Swapping residues in a nanobody against DinB, one design at a time

The target is damage-inducible protein DinB from a Chlorobiota bacterium, shown here as a sequence that may be one domain of it.

Target sequence: MTSLQQFRRLFEYEQWCAARIRTSLESISPAAHADDRYQRALALVGHIAAAQLLWLWRIAGGTAPATPFPDVSTPEHATAMLGEGIARWQDYLSRCSEEDLAQVVQYRTTTGAPYENTIEEILMQVLLHGAYHRGQIALLVRQLGGQPAVTDFIAWVRS

Starting nanobody, numbered sequentially along the chain: DVQLVESGGGLVNPGGSLRLSCAASGRTSSIFITGWFRQAPGKEREFVVAIYRGGGTNDAVSLEGRFTISRDNAKNTVYLQINSLRPEDTAVYYCASSKIVGIDSKTWEKYVDYWGQGTLVTVSS

A model of the two together, with the target as the first chain:
Amino acid sequence: MTSLQQFRRLFEYEQWCAARIRTSLESISPAAHADDRYQRALALVGHIAAAQLLWLWRIAGGTAPATPFPDVSTPEHATAMLGEGIARWQDYLSRCSEEDLAQVVQYRTTTGAPYENTIEEILMQVLLHGAYHRGQIALLVRQLGGQPAVTDFIAWVRS
Amino acid sequence: DVQLVESGGGLVNPGGSLRLSCAASGRTSSIFITGWFRQAPGKEREFVVAIYRGGGTNDAVSLEGRFTISRDNAKNTVYLQINSLRPEDTAVYYCASSKIVGIDSKTWEKYVDYWGQGTLVTVSS
């Protein structure tokens, strides 16, 4: 399996994660929806999506996300945003070659600090950033009495 | 280094169309964004449109979709198609390119690495 084939596979995994996160958020009792932790969980799903769009905007152009934490009202809304980001990344990857992954891009952060990374490193950042925040979301769901999603990569492979 | 050579400028009637070309030579593999700026007499240079290596584009909102950017990778050439030309489109049009990505149009000018010498477009009144 080439690196490009592996990244395309990992975005199928991201799609699977999004569906499981939606079900997990929906398992939280409506009585708990007033808790700040519920809003934080929704905001973290939106944040994963915003980061996906920010990195894609950096390397491929288009419209940058307006905020790192977009307003999110429901699990359906939050996971729809995430699904859109995943689909746009899948579209980008459908046009990539293996040579593109090794290309070094130069960019600046919002504070103006310069950095450079390969496209492969940026893809890893997008995927690992998602996994990091899914851990936070699972903890919040548990604290709210819901059913945390199991999104371990190996659980996807076994399914 | 990279050299950018514009061509295709000239005198055109209002409502007409024009295609500008920007041919790149040299170390073009390091270039991620190519685009166009223009400078009308007595005005500051302004961003028109840009294209990323991956094909994504950004344009100035005020241009109402009249400006279309495209590229021919085999020729290392970027094109600017200008339609429905108006007298206010009269300007010197500059090709620009950069190694740096992830920059909005308002700040990109500061980080342009290579400039062409410009091609004059005159729309008769």
């Amino acid at each position: 399996m080439t690196s490009l084939q592996q990244f395309r596979r990992l975005f199928e995994y991201e799609q699977w994660c999004a569906a499981r996160i939606r079900t997990s958020l929906e398992s939280i009792s409506p009585a708990a929806h007033a808790d700040d932790r519920y809003q934080r969980a929704l905001a973290l799903v939106g944040h994963i999506a915003a980061a996906q769009l920010l990195w894609l905007w950096r390397i491929a152009g288009g419209t940058a996300p307006a905020t790192p934490f977009p307003d999110v009202s429901t699990p359906e809304h939050a996971t729809a945003m995430l699904g859109e980001g995943i689909a746009r990344w899948q579209d980008y990857l459908s046009r990539c070659s293996e040579e593109d992954l090794a290309q070094v891009v130069q960019y600046r952060t919002t504070t103006g600090a310069p950095y450079e990374n390969t496209i492969e490193e940026i893809l890893m950042q997008v995927l690992l950033h998602g996994a990091y925040h899914r851990g936070q979301i699972a903890l919040l769901v548990r604290q709210l009495g819901g059913q945390p999603a199991v999104t371990d990569f190996i659980a996807w492979v076994r399914s | 280094d990279v050299q950018l050579v514009e061509s295709g400028g000239g005198l055109v009637n209002p409502g007409g169309s024009l295609r500008l070309s920007c041919a790149a030579s040299g170390r073009t593999s390091s270039i991620f964004i190519t685009g166009w700026f223009r400078q009308a007499p007595g005005k500051e240079r302004e961003f028109v449109v840009a294209i990323y290596r991956g094909g994504g584009t950004n344009d100035a909102v005020s241009l109402e979709g009249r400006f279309t950017i495209s590229r021919d990778n085999a020729k290392n050439t970027v094109y600017l198609q200008i339609n429905s030309l108006r007298p206010e489109d009269t300007a010197v049009y500059y090709c620009a390119s950069s190694k740096i990505v992830g920059i909005d149009s308002k700040t990109w000018e500061k980080y342009v690495d290579y400039w062409g010498q410009g091609t004059l477009v005159t729309v008769s009144s």

Structures and outcomes alike are computed, not measured: a model's view of the predicted interface, rather than a lab assay, decides what counts as better or worse.

Suppose someone swapped in R53W + I100V, one change in CDR2 and one in CDR3 of the starting nanobody. Would that be an upgrade for predicted binding?

Result: No, a predicted downgrade, so the starting design stays as the template, meaning the best design so far. In the template, the binder's Arg53 hydrogen-bonds to the target's Gln103, while its Ile100 packs against the target's Gln106, Tyr107 and Arg108. The variant has no reliably predicted placement, so its new contacts can't be read. One plausible factor is that tryptophan gives up arginine's charged, strongly polar end next to Gln103, but the two swaps came together and neither can be blamed alone.

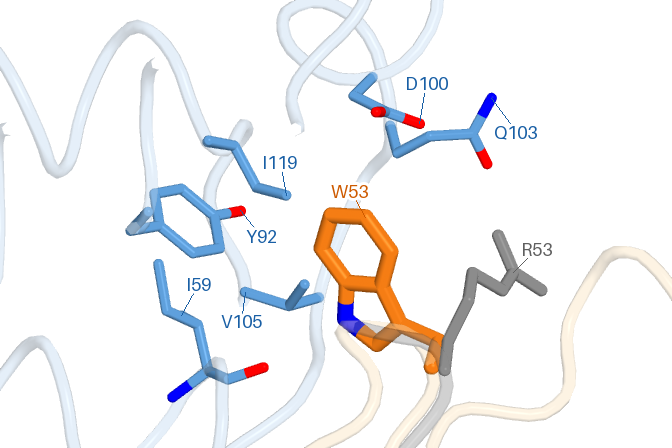
Close-up of R53W, with the variant laid onto the earlier design's pose, near target residues Ile59, Tyr92, Asp100, Gln103, Val105 and Ile119; the old side chain is gray, the new one orange and the target's residues blue. Each close-up shows one of several predicted models, with close polar atoms joined by dashes; only those that persist from model to model count as bonds in the text.

Can you tell me whether predicted binding gets worse or better with I100F + Y111I, both in CDR3?

Result: Worse, most likely, and the template is unchanged. Ile100 of the binder starts out against the target's Gln106, Tyr107 and Arg108, and the binder's Tyr111 also lies against Arg108. With both swapped, the model gives no dependable position for either new side chain. Isoleucine lacks tyrosine's ring and hydroxyl, which may cost the contact with Arg108, though the phenylalanine could be just as responsible.

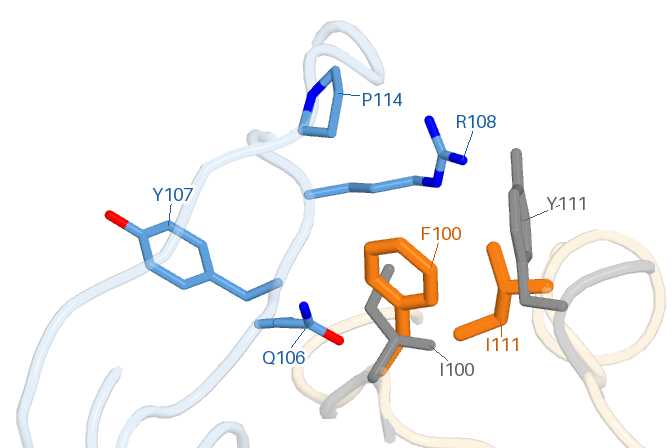
Close-up of I100F and Y111I near target residues Gln106, Tyr107, Arg108 and Pro114.

In which direction does S29G + I100R + G102T push predicted binding? The first swap is in CDR1, the other two in CDR3.

Result: Downward, and none of the three is kept. Ser29 of the binder makes only slight contact with the target's Gln103. Ile100 does more, packing on Gln106, Tyr107 and Arg108, and Gly102 pairs backbone to backbone with the target's Arg58. The variant's pose is too uncertain to show what replaces these contacts. An arginine at position 100 would put a positive charge near the target's own Arg108, which probably doesn't help, but the design can't separate that from the other two swaps.

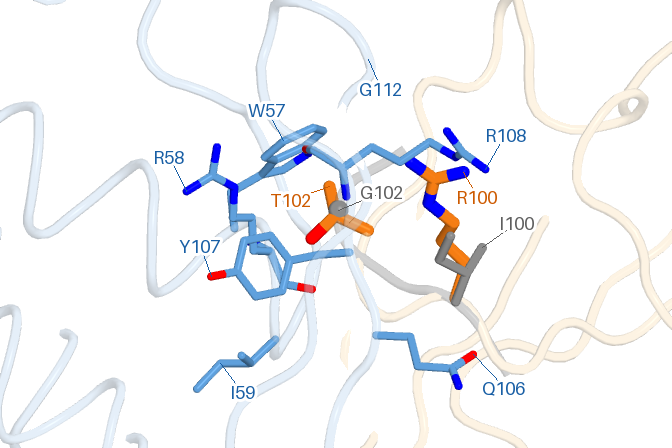
Close-up of G102T and I100R, with the variant laid onto the earlier design's pose, near target residues Trp57, Arg58, Ile59, Gln106, Tyr107, Arg108 and Gly112.

Would V101M + I103F + Y111W, three larger side chains in CDR3, be an upgrade for predicted binding?

Result: No, a predicted downgrade, and the starting design remains the template. Val101 of the binder packs on the target's Arg58, Val105 and Tyr107 and shares a backbone-to-backbone hydrogen bond with Gln106. Ile103 only grazes the target's Trp57, and Tyr111 packs on Arg108. No trustworthy arrangement emerges for the new side chains. Added bulk at three places in one loop may be hard to accommodate, though which place matters most is unknown.

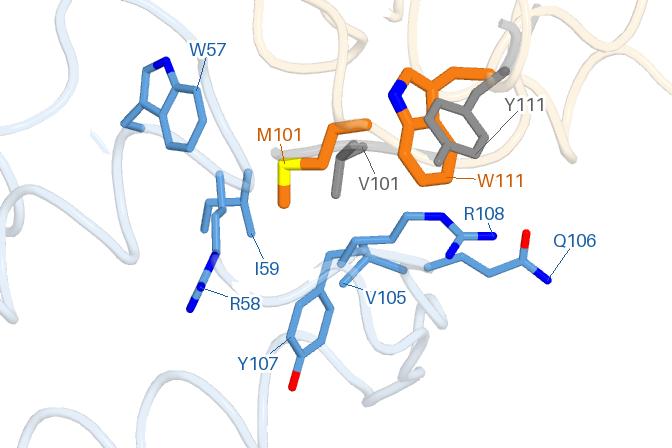
Close-up of V101M and Y111W, with the variant laid onto the earlier design's pose, near target residues Trp57, Arg58, Ile59, Val105, Gln106, Tyr107 and Arg108.

Does predicted binding get worse or better with G54L, a single swap in CDR2?

Result: Better, most likely, and by a large margin, so G54L joins the template. Gly54 of the binder had only a light touch on the target's Arg95. Leu54 packs on the target's Tyr92 and Asp100, and its backbone hydrogen-bonds to Arg95. Nearby, the binder's Arg53 trades its hydrogen bond with Gln103 for a salt bridge with Asp100, and Tyr111 gains a hydrogen bond to Arg108. Some contacts go: Asn58 loses its hydrogen bond to the backbone of Gly62, and Val101 its packing on Tyr107. The likely reason for the gain is that leucine offers a greasy surface where glycine has no side chain at all.

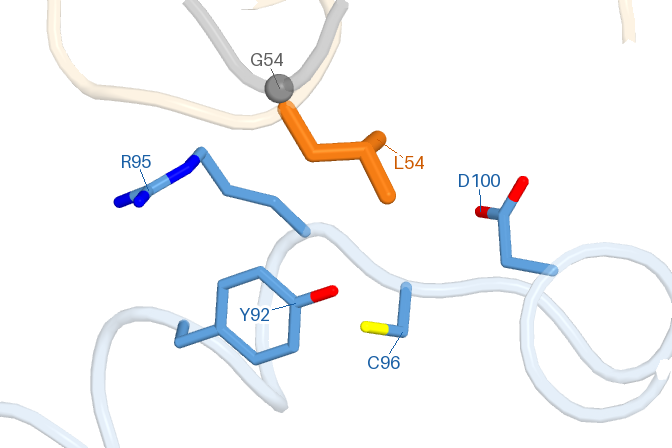
Close-up of G54L near target residues Tyr92, Arg95, Cys96 and Asp100.

In which direction does Y111Q, a lone swap in CDR3, push predicted binding?

Result: Downward, so Tyr111 stays in the template. There, the binder's Tyr111 both packs on and hydrogen-bonds to the target's Arg108. Gln111 keeps no lasting contact with the target. Glutamine is polar but has no aromatic ring, which probably explains the lost packing.

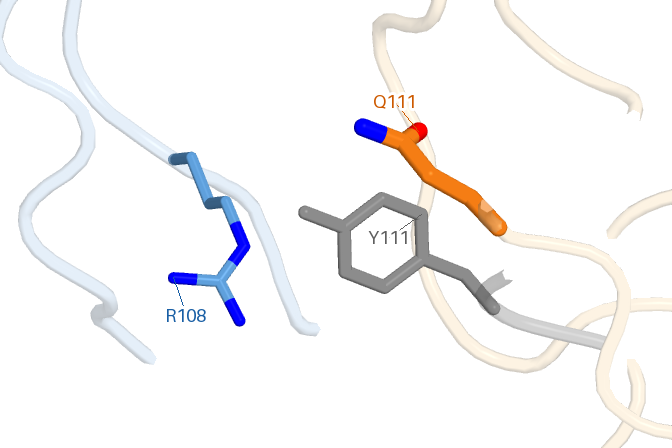
Close-up of Y111Q near target residue Arg108.

What about Y111H, which puts a different ring at the same CDR3 position? Would that be an upgrade?

Result: No, a predicted downgrade, and the template keeps its tyrosine. His111 has only a faint contact with the target's Arg108, where Tyr111 had packing and a hydrogen bond. Histidine is aromatic but smaller and without the hydroxyl, so a ring by itself seems not to be enough here.

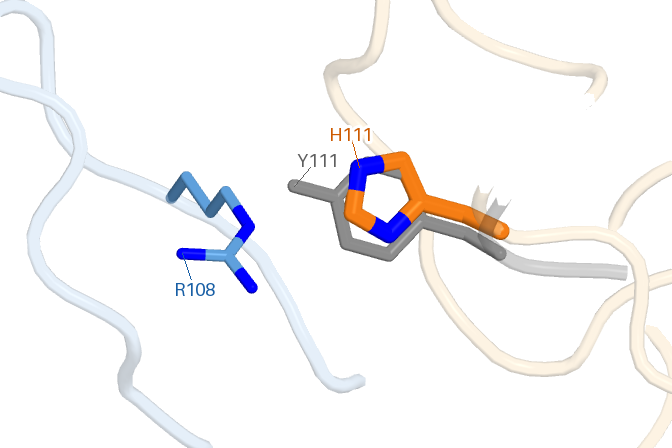
Close-up of Y111H near target residue Arg108.

Is predicted binding worse or better with S29A + G102S, one swap in CDR1 and one in CDR3?

Result: Much worse, most likely, and the template stands. Ser29 of the binder only brushes the target's Glu99 and Gln103. Gly102 has the more definite role, a backbone-to-backbone hydrogen bond with Arg58. The variant's interface can't be placed with confidence. Glycine is unusually flexible, and any side chain there may disturb that backbone pairing, but Ser29 changed too.

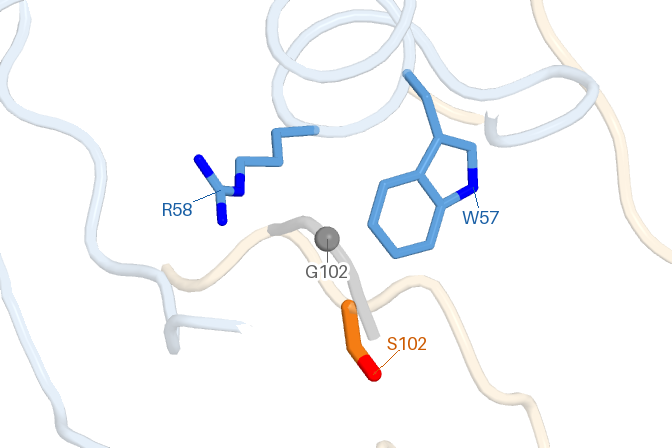
Close-up of G102S, with the variant laid onto the earlier design's pose, near target residues Trp57 and Arg58.

Which way does I33V + L54G push predicted binding? The first is in CDR1, and the second returns CDR2 position 54 to glycine.

Result: Downward, and Leu54 remains in the template. Position 33 has no steady contact with the target before or after. At 54, the packing on the target's Tyr92 and Asp100 and the backbone hydrogen bond to Arg95 shrink to a slight touch on Arg95. The binder's Arg53 also loses its salt bridge with Asp100, and Tyr111 its hydrogen bond to Arg108. Losing leucine's greasy surface is the likeliest cause, in line with the earlier gain from G54L alone.

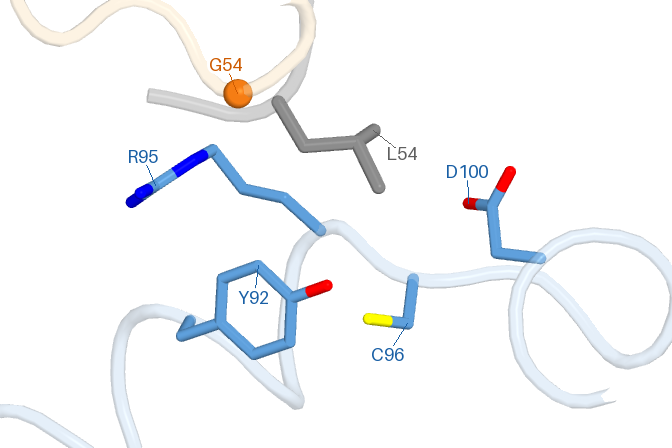
Close-up of L54G near target residues Tyr92, Arg95, Cys96 and Asp100.

Suppose someone swapped in G55L + G56K + V101S, two changes in CDR2 and one in CDR3. Would that be an upgrade?

Result: Yes, a large predicted upgrade, and all three swaps enter the template. Gly55 and Gly56 of the binder had only slight contacts. Now Leu55 packs on the target's Ala60, and Lys56 packs on Tyr92, Arg95 and Cys96 while forming a salt bridge with Asp100. Val101 gives up its packing on Arg58 and Val105, but Ser101's side chain hydrogen-bonds to Arg58's backbone, and the backbone pairing with Gln106 survives. The whole pose shifts, and Arg53 loses its own salt bridge with Asp100. Lysine's positive charge suits that aspartate, a likely contributor, but the three swaps can't be credited separately.

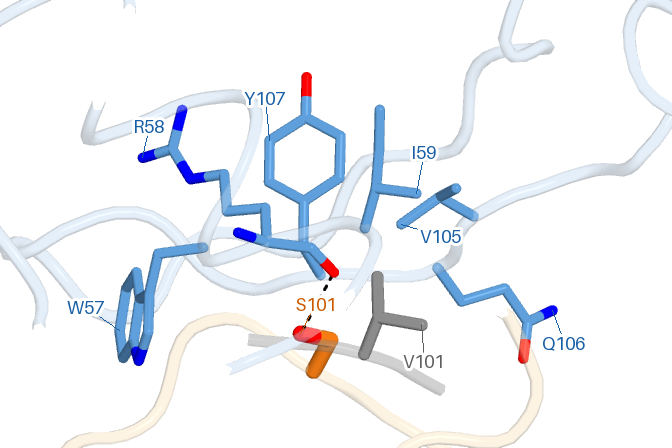
Close-up of V101S near target residues Trp57, Arg58, Ile59, Val105, Gln106 and Tyr107.

Does I100V + S101A, a pair of neighbors in CDR3, make predicted binding worse or better?

Result: Worse, most likely, so neither swap is kept. The binder's Val100 packs only on the target's Tyr107, where Ile100 also reached Gln106 and Arg108. Ala101 keeps the backbone pairing with Gln106 but not the side-chain hydrogen bond to Arg58's backbone. Alanine has no polar group to make that bond, a plausible part of the loss, alongside the reduced packing at 100.

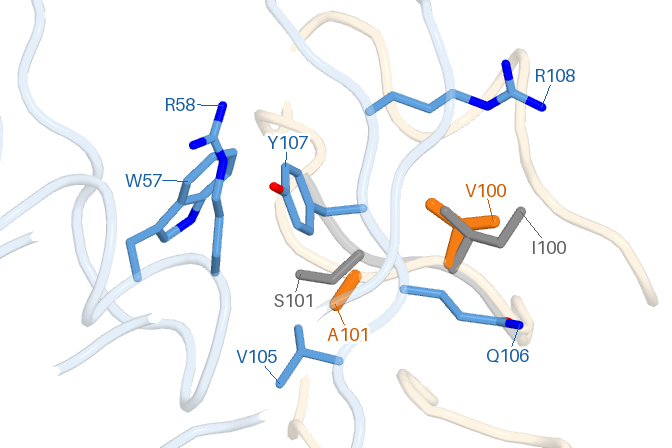
Close-up of S101A and I100V near target residues Trp57, Arg58, Val105, Gln106, Tyr107 and Arg108.

In which direction does S29G + I100V push predicted binding, with one swap in CDR1 and one in CDR3?

Result: Upward, and both swaps join the template. Position 29 has no steady contact with the target either way. Val100 of the binder packs on the target's Gln106 and Tyr107, giving up Arg108. Elsewhere, the binder's Tyr52 gains a hydrogen bond to Trp57 and its Asp104 packs on that same tryptophan, while Phe32 loses its packing on Ile59. The contacts show a trade rather than a clear cause, and the pair can't be split.

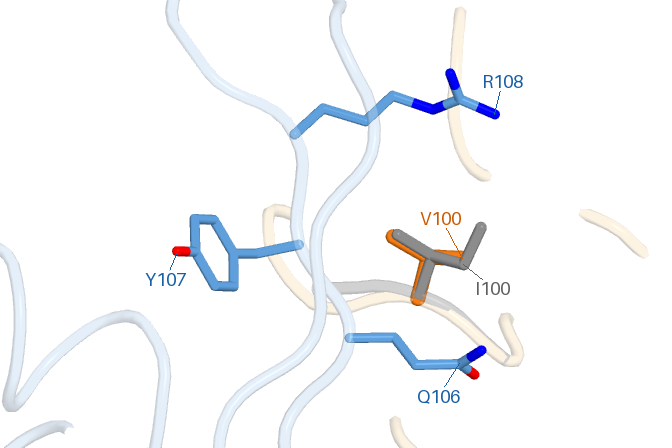
Close-up of I100V near target residues Gln106, Tyr107 and Arg108.

Would F32W + K99Q + K106L be an upgrade, with a larger ring in CDR1 and two lysines removed from CDR3?

Result: No, a large predicted downgrade, and the template holds. Trp32 of the binder packs on the target's Val104 and Val105, where Phe32 had only Val105. Position 99 barely meets Gln106 before or after, and 106 has no steady contact. Meanwhile Arg53 loses its hydrogen bond to Gln103, and Ser101 its packing on Arg58. Those losses point the right way but don't fully explain so large a drop.

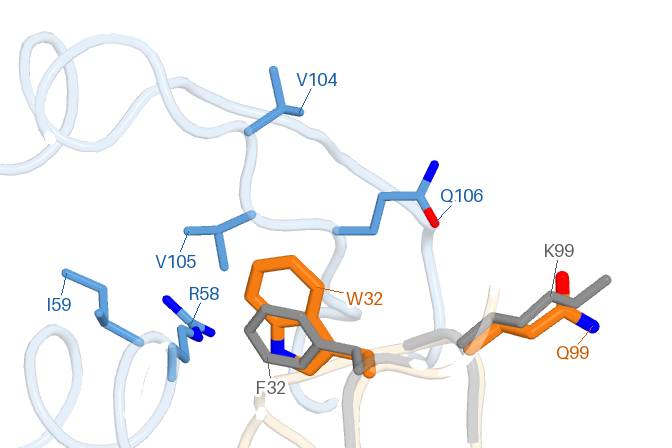
Close-up of F32W and K99Q near target residues Arg58, Ile59, Val104, Val105 and Gln106.

Is predicted binding worse or better with L55G + K56G, which returns two CDR2 positions to glycine?

Result: Far worse, most likely, so Leu55 and Lys56 stay. In the template, the binder's Leu55 now touches the target's Ala60 only lightly, whereas Lys56 packs on Tyr92, Arg95 and Cys96 and forms a salt bridge with Asp100. The variant yields no pose worth reading. Losing the positive charge opposite Asp100 is a reasonable suspect, though both residues changed.

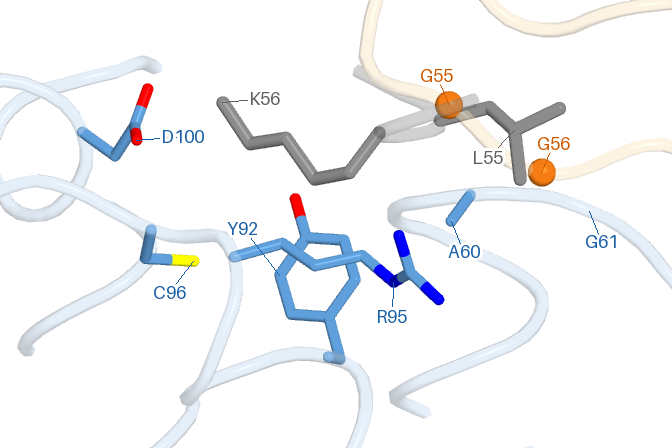
Close-up of K56G and L55G, with the variant laid onto the earlier design's pose, near target residues Ala60, Gly61, Tyr92, Arg95, Cys96 and Asp100.

Which way does F32R + L55G + S101V push predicted binding, with one swap in each CDR?

Result: Sharply downward, and nothing carries forward. Phe32 of the binder packs on the target's Val105, Leu55 lightly touches Ala60, and Ser101 contacts Arg58 through packing and a side-chain hydrogen bond to its backbone, besides pairing with Gln106. The model can't settle the variant's interface. A charged arginine is a poor match for greasy Val105, which may contribute, but three changes share the result.

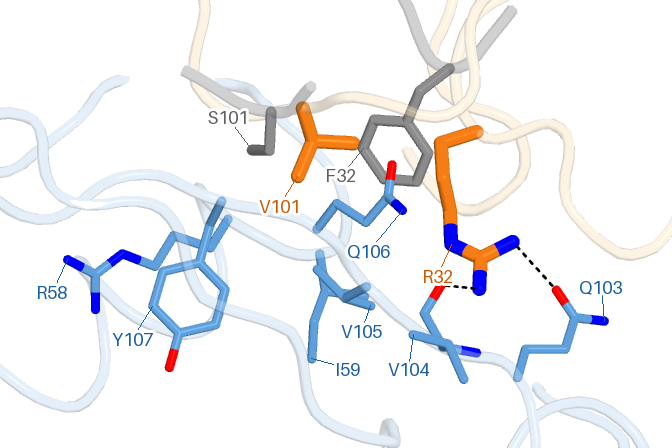
Close-up of S101V and F32R near target residues Arg58, Ile59, Gln103, Val104, Val105, Gln106 and Tyr107.

Would F32N + L54G + S101V, again one swap per CDR, be an upgrade?

Result: No, a large predicted downgrade, and the template is unchanged. It loses Phe32, which packs on the target's Val105, and Leu54, which packs on Ile59 and Gln103 and hydrogen-bonds to Tyr92 through its backbone. It also loses Ser101, with its contacts to Arg58. The new contacts are unresolved. Two greasy side chains disappear at once, a likely handicap, though the share of each swap is unknown.

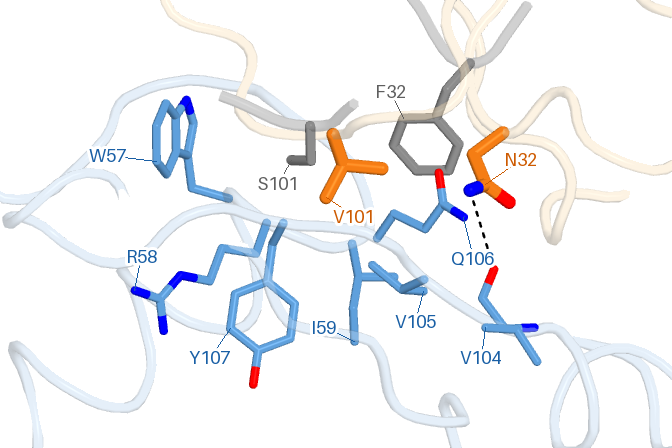
Close-up of S101V and F32N near target residues Trp57, Arg58, Ile59, Val104, Val105, Gln106 and Tyr107.

The best design overall is the one that added S29G + I100V, carrying G54L, G55L, G56K and V101S from before. It is predicted to be far better than the start.

Final nanobody: DVQLVESGGGLVNPGGSLRLSCAASGRTGSIFITGWFRQAPGKEREFVVAIYRLLKTNDAVSLEGRFTISRDNAKNTVYLQINSLRPEDTAVYYCASSKVSGIDSKTWEKYVDYWGQGTLVTVSS

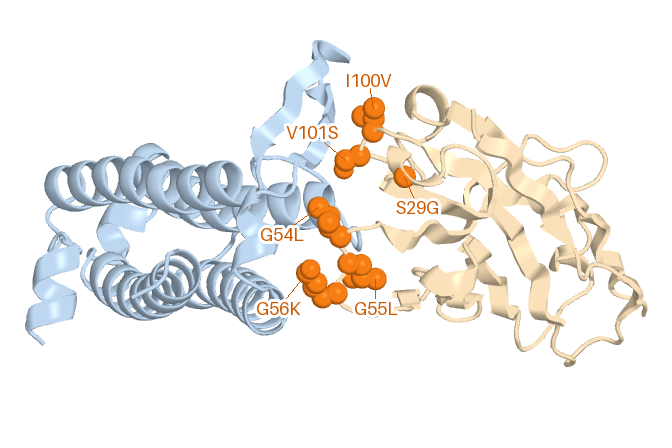
The whole final complex, with the target in pale blue, the binder in pale orange and the side chains that differ from the start as orange spheres.

What does this target want from a binder? In CDR2, the predictions favor a greasy side chain at 54: leucine helped on its own, and both designs that returned it to glycine did worse. They also favor a positive charge at 56, facing the target's Asp100, although lysine was only tested alongside other swaps. Leucine at 55 belongs to the winning set, but its contact is light and its own value unproven. Arg53 looks worth keeping for its polar contact with Gln103, on thinner evidence.

In CDR3, tyrosine at 111 has the firmest support, since glutamine and histidine each did worse alone against Arg108. Position 100 seems to suit a modest greasy side chain: valine appears in the best design but also in two that fell short, while phenylalanine and arginine appeared only in losing combinations. Serine at 101 fits a spot where a side chain can hydrogen-bond to Arg58's backbone; methionine, alanine and valine there all came in losing combinations. Gly102 is best left alone, as both designs that gave it a side chain did worse. In CDR1, phenylalanine at 32 suits Val105, and tryptophan, arginine and asparagine all came with large predicted losses, never in isolation.

Overall, the predictions favor filling the CDR2 glycines, matching charge at Asp100 and keeping Tyr111, and they advise against extra bulk in CDR3 or polar replacements for Phe32.